# Editing a minibinder against PTS sugar transporter subunit IIA

The target is a bacterial PTS sugar transporter subunit IIA.

Target sequence: MRIADHISSKTIKIGLTGKTKDEILKEMVEVLSNSGNIKDPNRIYEAVVERERLCSTGFEHGVAIPHPRQGQPDIVENLTIAFGSSKNGVDFEALDEEPVYIFFMLAAPNDQEHLRALARLSRMLKKEEFREELNKAKTPDDVLKLISKREEELS

Starting binder: MLTEEEVLDLIDEYFTELEKSIEKDDDDKFEAAFKFDYFLDQILDIPEANGISSSILKSPEFKKRLSRHSDFFKKYPKLEKMLKKFLKNLQ

A model of the two together, with the target as the first chain:
Amino acid sequence: MRIADHISSKTIKIGLTGKTKDEILKEMVEVLSNSGNIKDPNRIYEAVVERERLCSTGFEHGVAIPHPRQGQPDIVENLTIAFGSSKNGVDFEALDEEPVYIFFMLAAPNDQEHLRALARLSRMLKKEEFREELNKAKTPDDVLKLISKREEELS
Amino acid sequence: MLTEEEVLDLIDEYFTELEKSIEKDDDDKFEAAFKFDYFLDQILDIPEANGISSSILKSPEFKKRLSRHSDFFKKYPKLEKMLKKFLKNLQ
């Protein structure tokens, strides 16, 4: 499974405008929905908010990966990944208490794809240089090239 | 159907296997957080699948079992913070 196969320029937004955690979550659901794979954006939003309420997915390094707790078979047609970047950062209630600048949102039709995508994203984001390049990306095409290059490094 | 004690035993076994997985893969603290996040999602389901309230995760018996993992939390102190937030936010 490749992350690059489940993200496109339609699901990449450089310069998120949300100023609060909730505004970012709403904005990222809109970006995710541009894929055409989300039958009910409001239900995805609710699932993501419920998961974030338990504990923020902003763990470290200015990165968060908001996601539903489980696969969403009734409302997600295919594994879908969105990227968003915030120039100034957002208070996302991160565990390290720092702002978050990089957001990957994922939604999957089943638990197996959900877990594999989450694990793969986390391994990609471990590399500081990759996170720095994502922060400097100016276009969706820049982001897509960075993701593809990083995934080749993990092969 | 499992008893309350057997549910807690199963959760503790799940935790031990998680620790082994993180150590086997030589995960850094960032990767370990995502594996731990998955573990937290799973332990919400185990009591309910056996007709037991998830409030068992707030019980003294569960907290006693958590103490068996103190060395793990010394290596991954932010995972302990995740667990505390998770447990506080349960209904």
């Amino acid at each position: 499974m490749r992350i690059a196969d489940h993200i496109s320029s339609k699901t990449i937004k450089i310069g998120l405008t949300g100023k609060t955690k909730d505004e970012i979550l709403k904005e990222m659901v809109e970006v995710l929905s541009n894929s055409g794979n989300i039958k009910d954006p409001n239900r995805i939003y609710e699932a993501v908010v419920e998961r974030e309420r338990l504990c923020s997915t902003g763990f470290e390094h200015g990165v968060a990966i908001p996601h539903p707790r489980q696969g969403q078979p009734d409302i997600v047609e295919n594994l879908t990944i969105a990227f968003g970047s915030s120039k100034n950062g957002v208070d996302f209630e991160a565990l390290d208490e720092e702002p978050v600048y990089i957001f990957f949102m994922l939604a999957a039709p089943n638990d197996q794809e959900h877990l594999r995508a989450l694990a793969r994203l986390s391994r990609m984001l471990k590399k500081e240089e990759f996170r720095e390049e994502l922060n400097k990306a100016k276009t969706p095409d820049d982001v897509l090239k960075l993701i593809s290059k990083r995934e080749e490094e993990l092969s | 159907m499992l008893t309350e004690e057997e549910v807690l035993d199963l959760i503790d076994e799940y935790f031990t296997e998680l620790e082994k997985s993180i150590e086997k893969d030589d995960d850094d603290k960032f990767e370990a957080a995502f594996k731990f996040d998955y573990f937290l999602d799973q332990i919400l389901d185990i009591p309910e699948a056996n007709g037991i309230s998830s409030s068992i995760l707030k019980s003294p018996e569960f907290k006693k079992r958590l103490s068996r993992h103190s060395d793990f939390f010394k290596k991954y102190p932010k995972l302990e913070k995740m667990l505390k937030k998770f447990l506080k936010n349960l209904q």

None of these binders has been made or assayed, so every structure and every effect on binding is a prediction.

Trial 1. With F30H/D37Q/N89T, predicted affinity falls sharply, and no reliable complex emerges. In the starting binder, Phe30 lies against the target's Glu60, His61, Val63, Ser122 and Leu125. Binder Asp37 pairs with target Arg51, and Asn89 hydrogen-bonds to the backbone of target Arg53 and Leu54. A polar ring at 30, a lost charge at 37 and a shorter side chain at 89 could each contribute. The starting binder remains the working design.

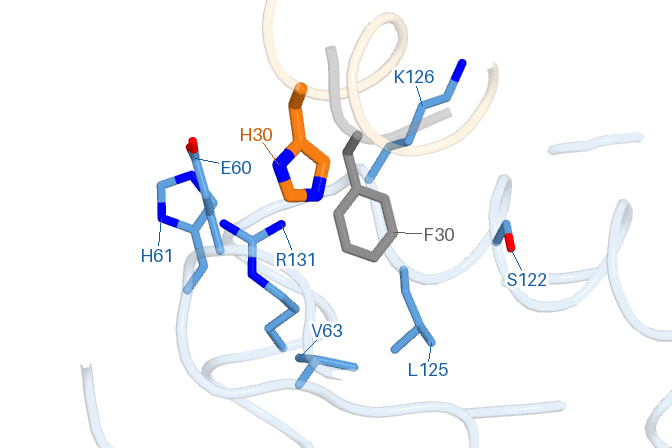
F30H near target Glu60, His61, Val63 and Leu125, with the old side chain gray, the new one orange and target residues blue. In every panel, a dashed line is a polar contact in that particular model; the discussion ignores those that don't recur across predictions.

Trial 2. D41E/K78S/M82L is inferior by the score and is dropped. The binder's longer Glu41 trades a salt bridge with target Arg69 for one with Arg51 and hydrogen-bonds to His67. On binder helix 5, Ser78 gives up lysine's salt bridge to target Glu60, and Leu82 loses methionine's contact with target Cys55. Those losses may outweigh the new bonds, including a salt bridge from binder Lys29 to Glu60.

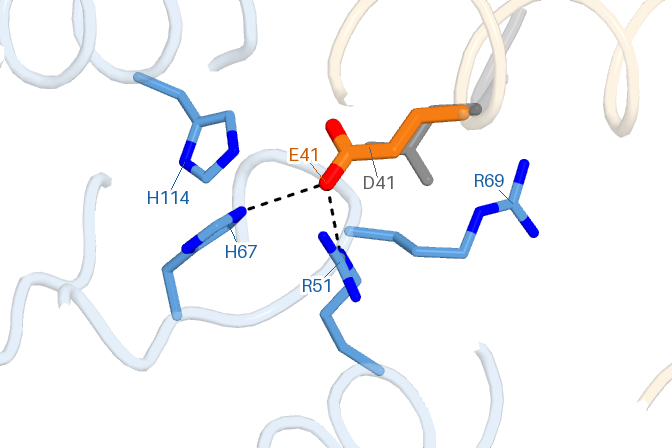
D41E with target Arg51, His67, Arg69 and His114.

Trial 3. Predicted affinity rises with K29D/Y38M, which becomes the working design. On binder helix 2, Tyr38 packed only against target Leu115, whereas the flexible Met38 also reaches Leu118 and Ala119. Binder Asp29 puts a negative charge near target Glu60, which ordinarily would not help. Fuller coverage of the nonpolar patch is a plausible explanation, though neither edit is tested alone.

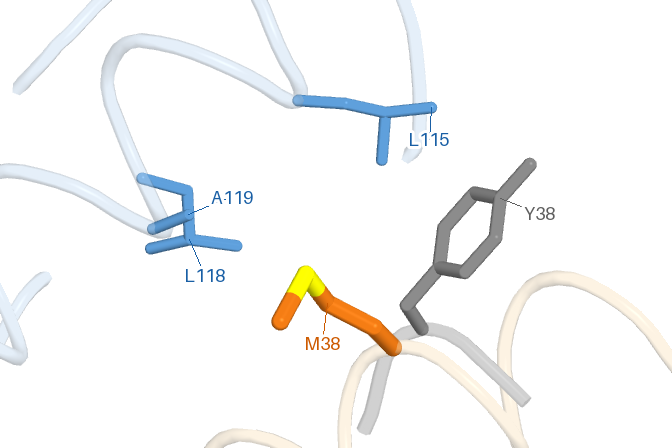
Y38M beside target Leu115, Leu118 and Ala119.

Trial 4. F34S/M82F/Q91W is far inferior by the score and is discarded, with no dependable binding mode. Binder Phe34 had covered target Phe59, Ile65 and Ser122, a largely hydrophobic surface that serine would leave exposed. A rigid ring at binder position 82 may also fit poorly where methionine lay among target Cys55, Phe59 and Leu95. The binder's terminal Gln91 only grazed the target.

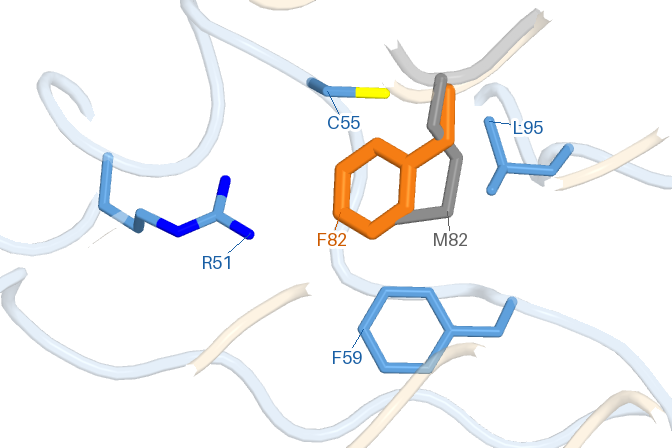
M82F among target Arg51, Cys55, Phe59 and Leu95.

Trial 5. M38Y/L44F leaves predicted affinity about the same, and the working design stands. Restoring binder Tyr38 gives up target Leu118 and Ala119, while binder Phe44 keeps target Arg69 and adds Leu54. Either the packing changes offset each other or neither matters much.

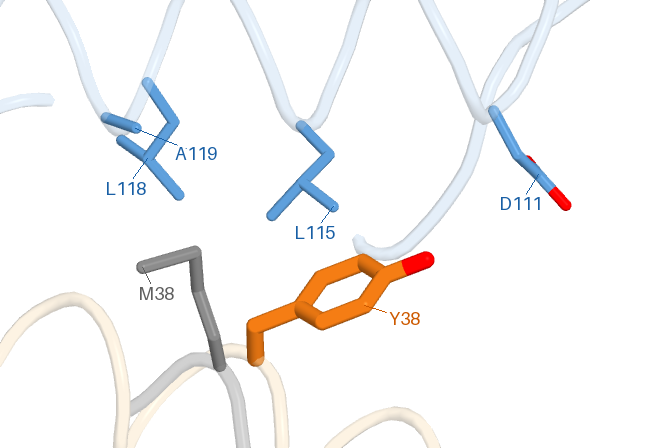
M38Y with target Asp111, Leu115, Leu118 and Ala119.

Trial 6. Predicted affinity is much lower for D29R/F34D/F86L, which cannot be placed on the target with confidence and is dropped. Binder Arg29 might have complemented target Glu60, but Asp34 would press a charge against target Phe59 and Ile65, a likely heavy penalty. Leu86 also removes the binder ring that rested on target Leu54. As in trial 4, a polar residue at 34 accompanies the collapse.

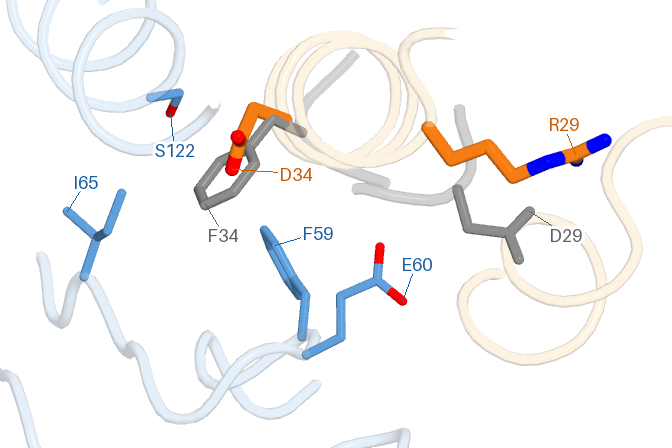
F34D and D29R near target Phe59, Glu60, Ile65 and Ser122.

Trial 7. With D28Q/Q91H, predicted affinity falls, so neither edit is kept. Binder Asp28 and Gln91 sit in loops and only brushed target Lys126 and Arg53, respectively; their replacements make no lasting contact. Removing an acid near a lysine may cost some attraction, and binder Phe30 shifts from target Lys126 toward Val63, but the contacts offer no firm explanation.

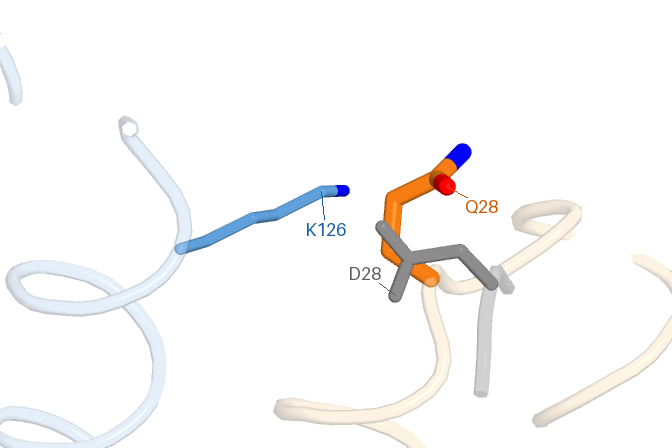
D28Q near target Lys126.

Trial 8. F30V/F86W lowers predicted affinity greatly, leaves no trustworthy complex and is set aside. The binder's Val30 is hydrophobic, but probably too short to span the stretch from target Glu60 to Leu125 that phenylalanine covered. Binder Trp86 may also be too bulky beside target Leu54.

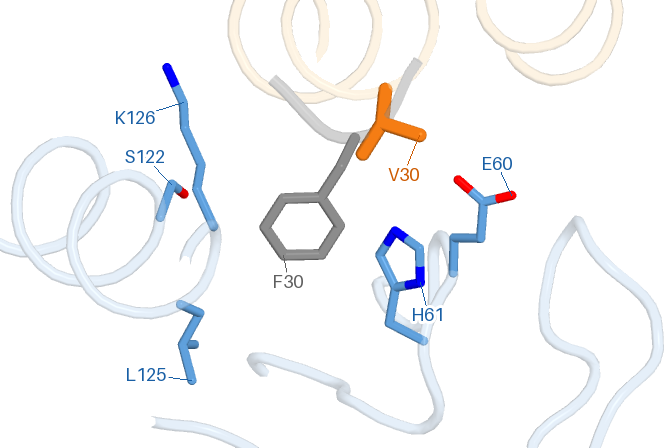
F30V with target Glu60, His61, Ser122, Leu125 and Lys126.

Trial 9. D29E/F30W/L90Q is inferior by the score, and the working design stays. Binder Trp30 keeps phenylalanine's contacts, adds target Val63 and hydrogen-bonds to the backbone of target Ser122. Binder Glu29 and Gln90 hardly engage the target. Meanwhile, binder Lys81 and Asn89 lose their packing against target Leu95 and Leu54, so the larger ring may be accommodated at the expense of helix 5.

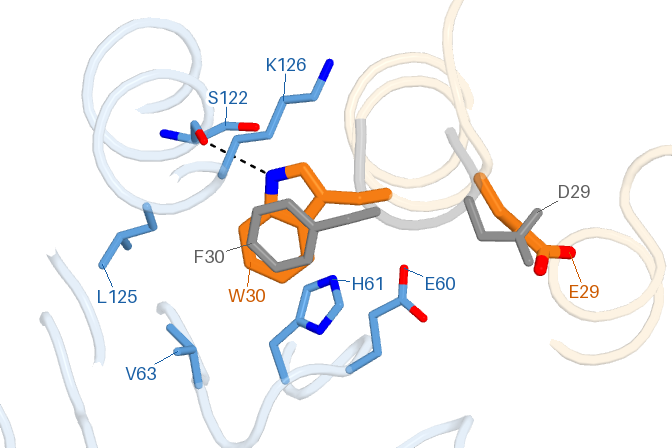
F30W and D29E near target Glu60, His61, Val63, Ser122, Leu125 and Lys126.

Trial 10. For F30L/F34I/D45N, predicted affinity rises substantially, and this becomes the working design. Binder Leu30 leaves target His61 and Lys126, keeps Glu60 and Leu125, and picks up Phe59, Val63 and Arg131. Binder Ile34 preserves the contacts with target Phe59, Ile65 and Ser122, while Asn45 holds target Arg69 by a hydrogen bond in place of a salt bridge. Between these sites, binder Asp41 gains a hydrogen bond to target His114, and Gln42 meets target Leu115. Exchanging two rings for compact aliphatic side chains may seat helix 2 more snugly, although the gain belongs to the three edits together.

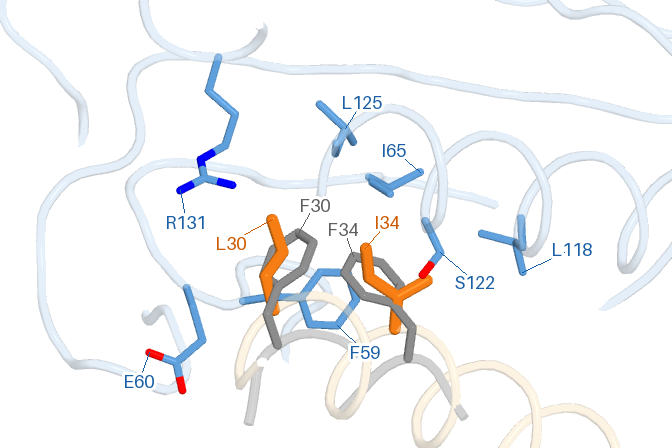
F30L and F34I against target Phe59, Glu60, Ile65, Leu118, Ser122, Leu125 and Arg131.

Trial 11. L30S/Q42M sends predicted affinity far lower and is not retained; the complex can no longer be modelled reliably. A small, polar serine at binder position 30 is unlikely to replace leucine against target Phe59, Val63 and Leu125. Binder Met42 seems chemically reasonable beside target Leu115, making the serine the likelier cause.

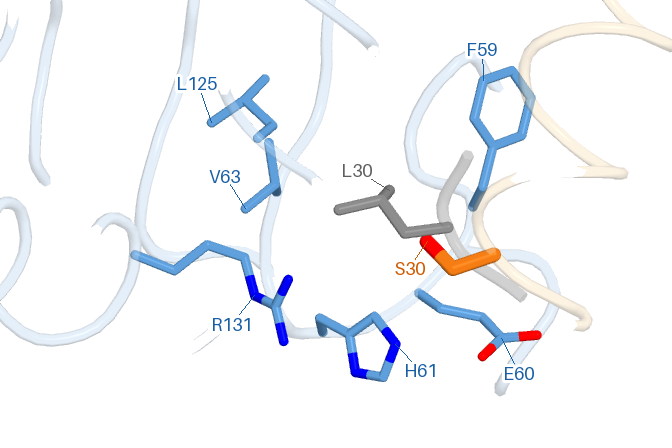
L30S with target Phe59, Glu60, His61, Val63, Leu125 and Arg131.

Trial 12. D29F/D37N/K78L is markedly inferior by the score and is dropped. Binder Phe29 packs against target Glu60 and Leu95, and Asn37 still hydrogen-bonds to target Arg51 and His67. Two salt bridges disappear, however: binder 37 to Arg51 and binder 78 to Glu60. The Glu60 carboxylate is left beside a nonpolar ring without its lysine partner, which could be costly.

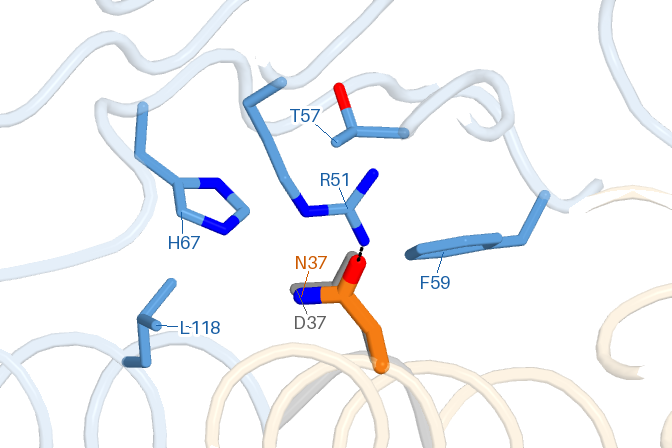
D37N among target Arg51, Thr57, Phe59, His67 and Leu118.

Trial 13. Predicted affinity is essentially unchanged by D37N/M38Y/D41S, so the working design stays. Binder positions 37 and 41 both lose salt bridges to target Arg51, but Asn37 hydrogen-bonds to Arg51 and the Ser56 backbone, and binder Gln42 and Asn45 gain bonds to target Arg69 and Gln70. Binder Tyr38 covers target Leu115 and Leu118. Hydrogen bonds can apparently stand in for charge here, which suggests that the fall in trial 12 owes more to positions 29 and 78.

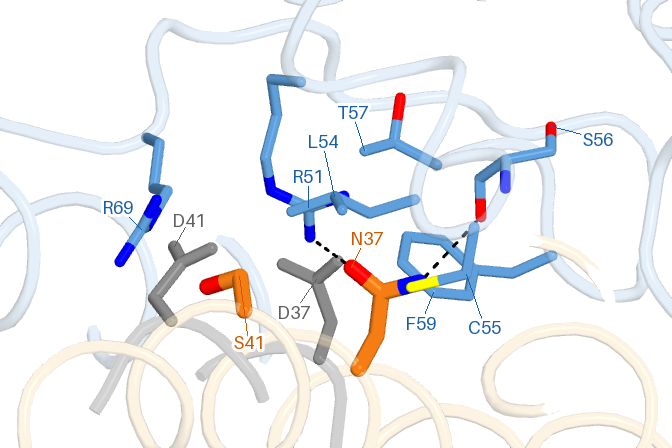
D37N and D41S near target Arg51, Ser56, Phe59 and Arg69.

Trial 14. With L30G/A33G, predicted affinity falls steeply, and both edits are rejected. Binder Gly30 loses all of leucine's packing and only skims target His61, while Gly33 all but loses target Phe59. Glycines also tend to destabilize a helix. A new salt bridge from binder Asp27 to target Lys126 does not appear to compensate.

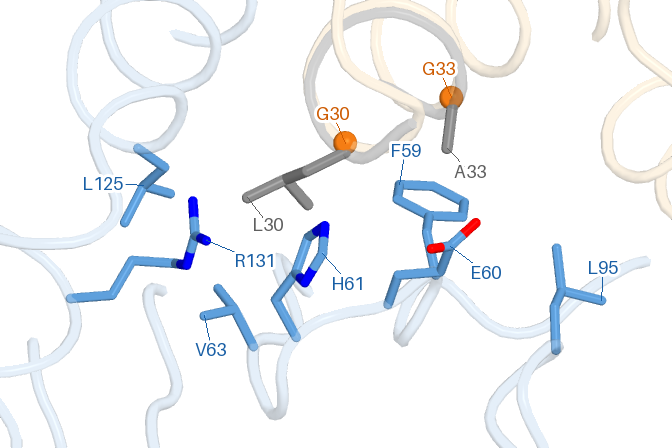
L30G and A33G with target Phe59, Glu60, His61, Val63 and Leu125.

Trial 15. D28E/K85M/F86W gives much lower predicted affinity and is not adopted. Binder Glu28 stays peripheral, Met85 gains target Cys55 and Leu95, and Trp86 keeps target Leu54 but loses Cys55. Along helix 2, binder Leu30, Asp41 and Glu48 lose contacts with target Val63, His114 and Arg69, respectively. Extra bulk on helix 5 may disturb how both helices sit, though these changes only partly explain so large a drop.

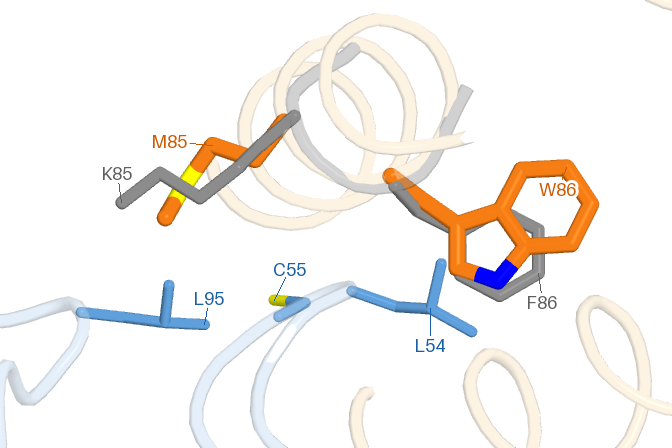
F86W and K85M beside target Leu54, Cys55 and Leu95.

The best design overall comes from trial 10. It carries K29D/F30L/F34I/Y38M/D45N, has a confidently modelled interface, and far exceeds the starting binder in predicted affinity.

Final binder: MLTEEEVLDLIDEYFTELEKSIEKDDDDDLEAAIKFDMFLDQILNIPEANGISSSILKSPEFKKRLSRHSDFFKKYPKLEKMLKKFLKNLQ

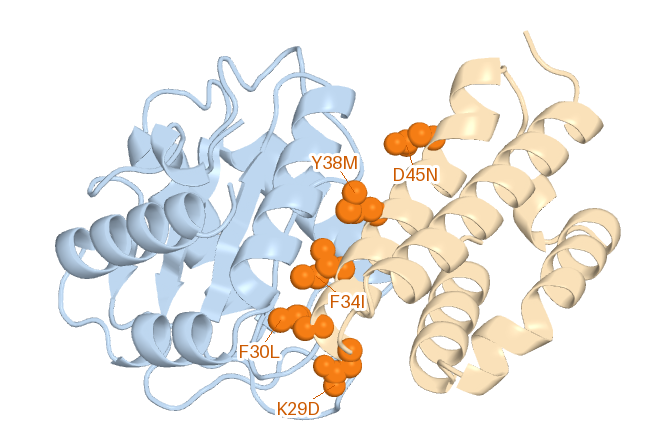
The final complex, with the target pale blue, the binder pale orange and side chains that differ from the start as orange spheres.

The predictions favor a hydrophobic face on binder helix 2, with Leu30, Ala33 and Ile34 covering target Phe59, Val63, Ile65 and Leu125. Methionine at binder 38 suits the patch around target Leu115, though tyrosine is tolerated. Toward target Arg51, His67 and Arg69, binder positions 37, 41 and 45 favor acids or neutral hydrogen-bonding side chains. On helix 5, the favored binder keeps Lys78 paired with target Glu60, Met82 against Leu95, Phe86 against Leu54 and Cys55, and Asn89 bonded to the target backbone.

Although always tested alongside other edits, the substitutions the predictions argue against are small or polar residues at binder 30, polar ones at 34, tryptophan at 30 or 86, and the loss of Lys78.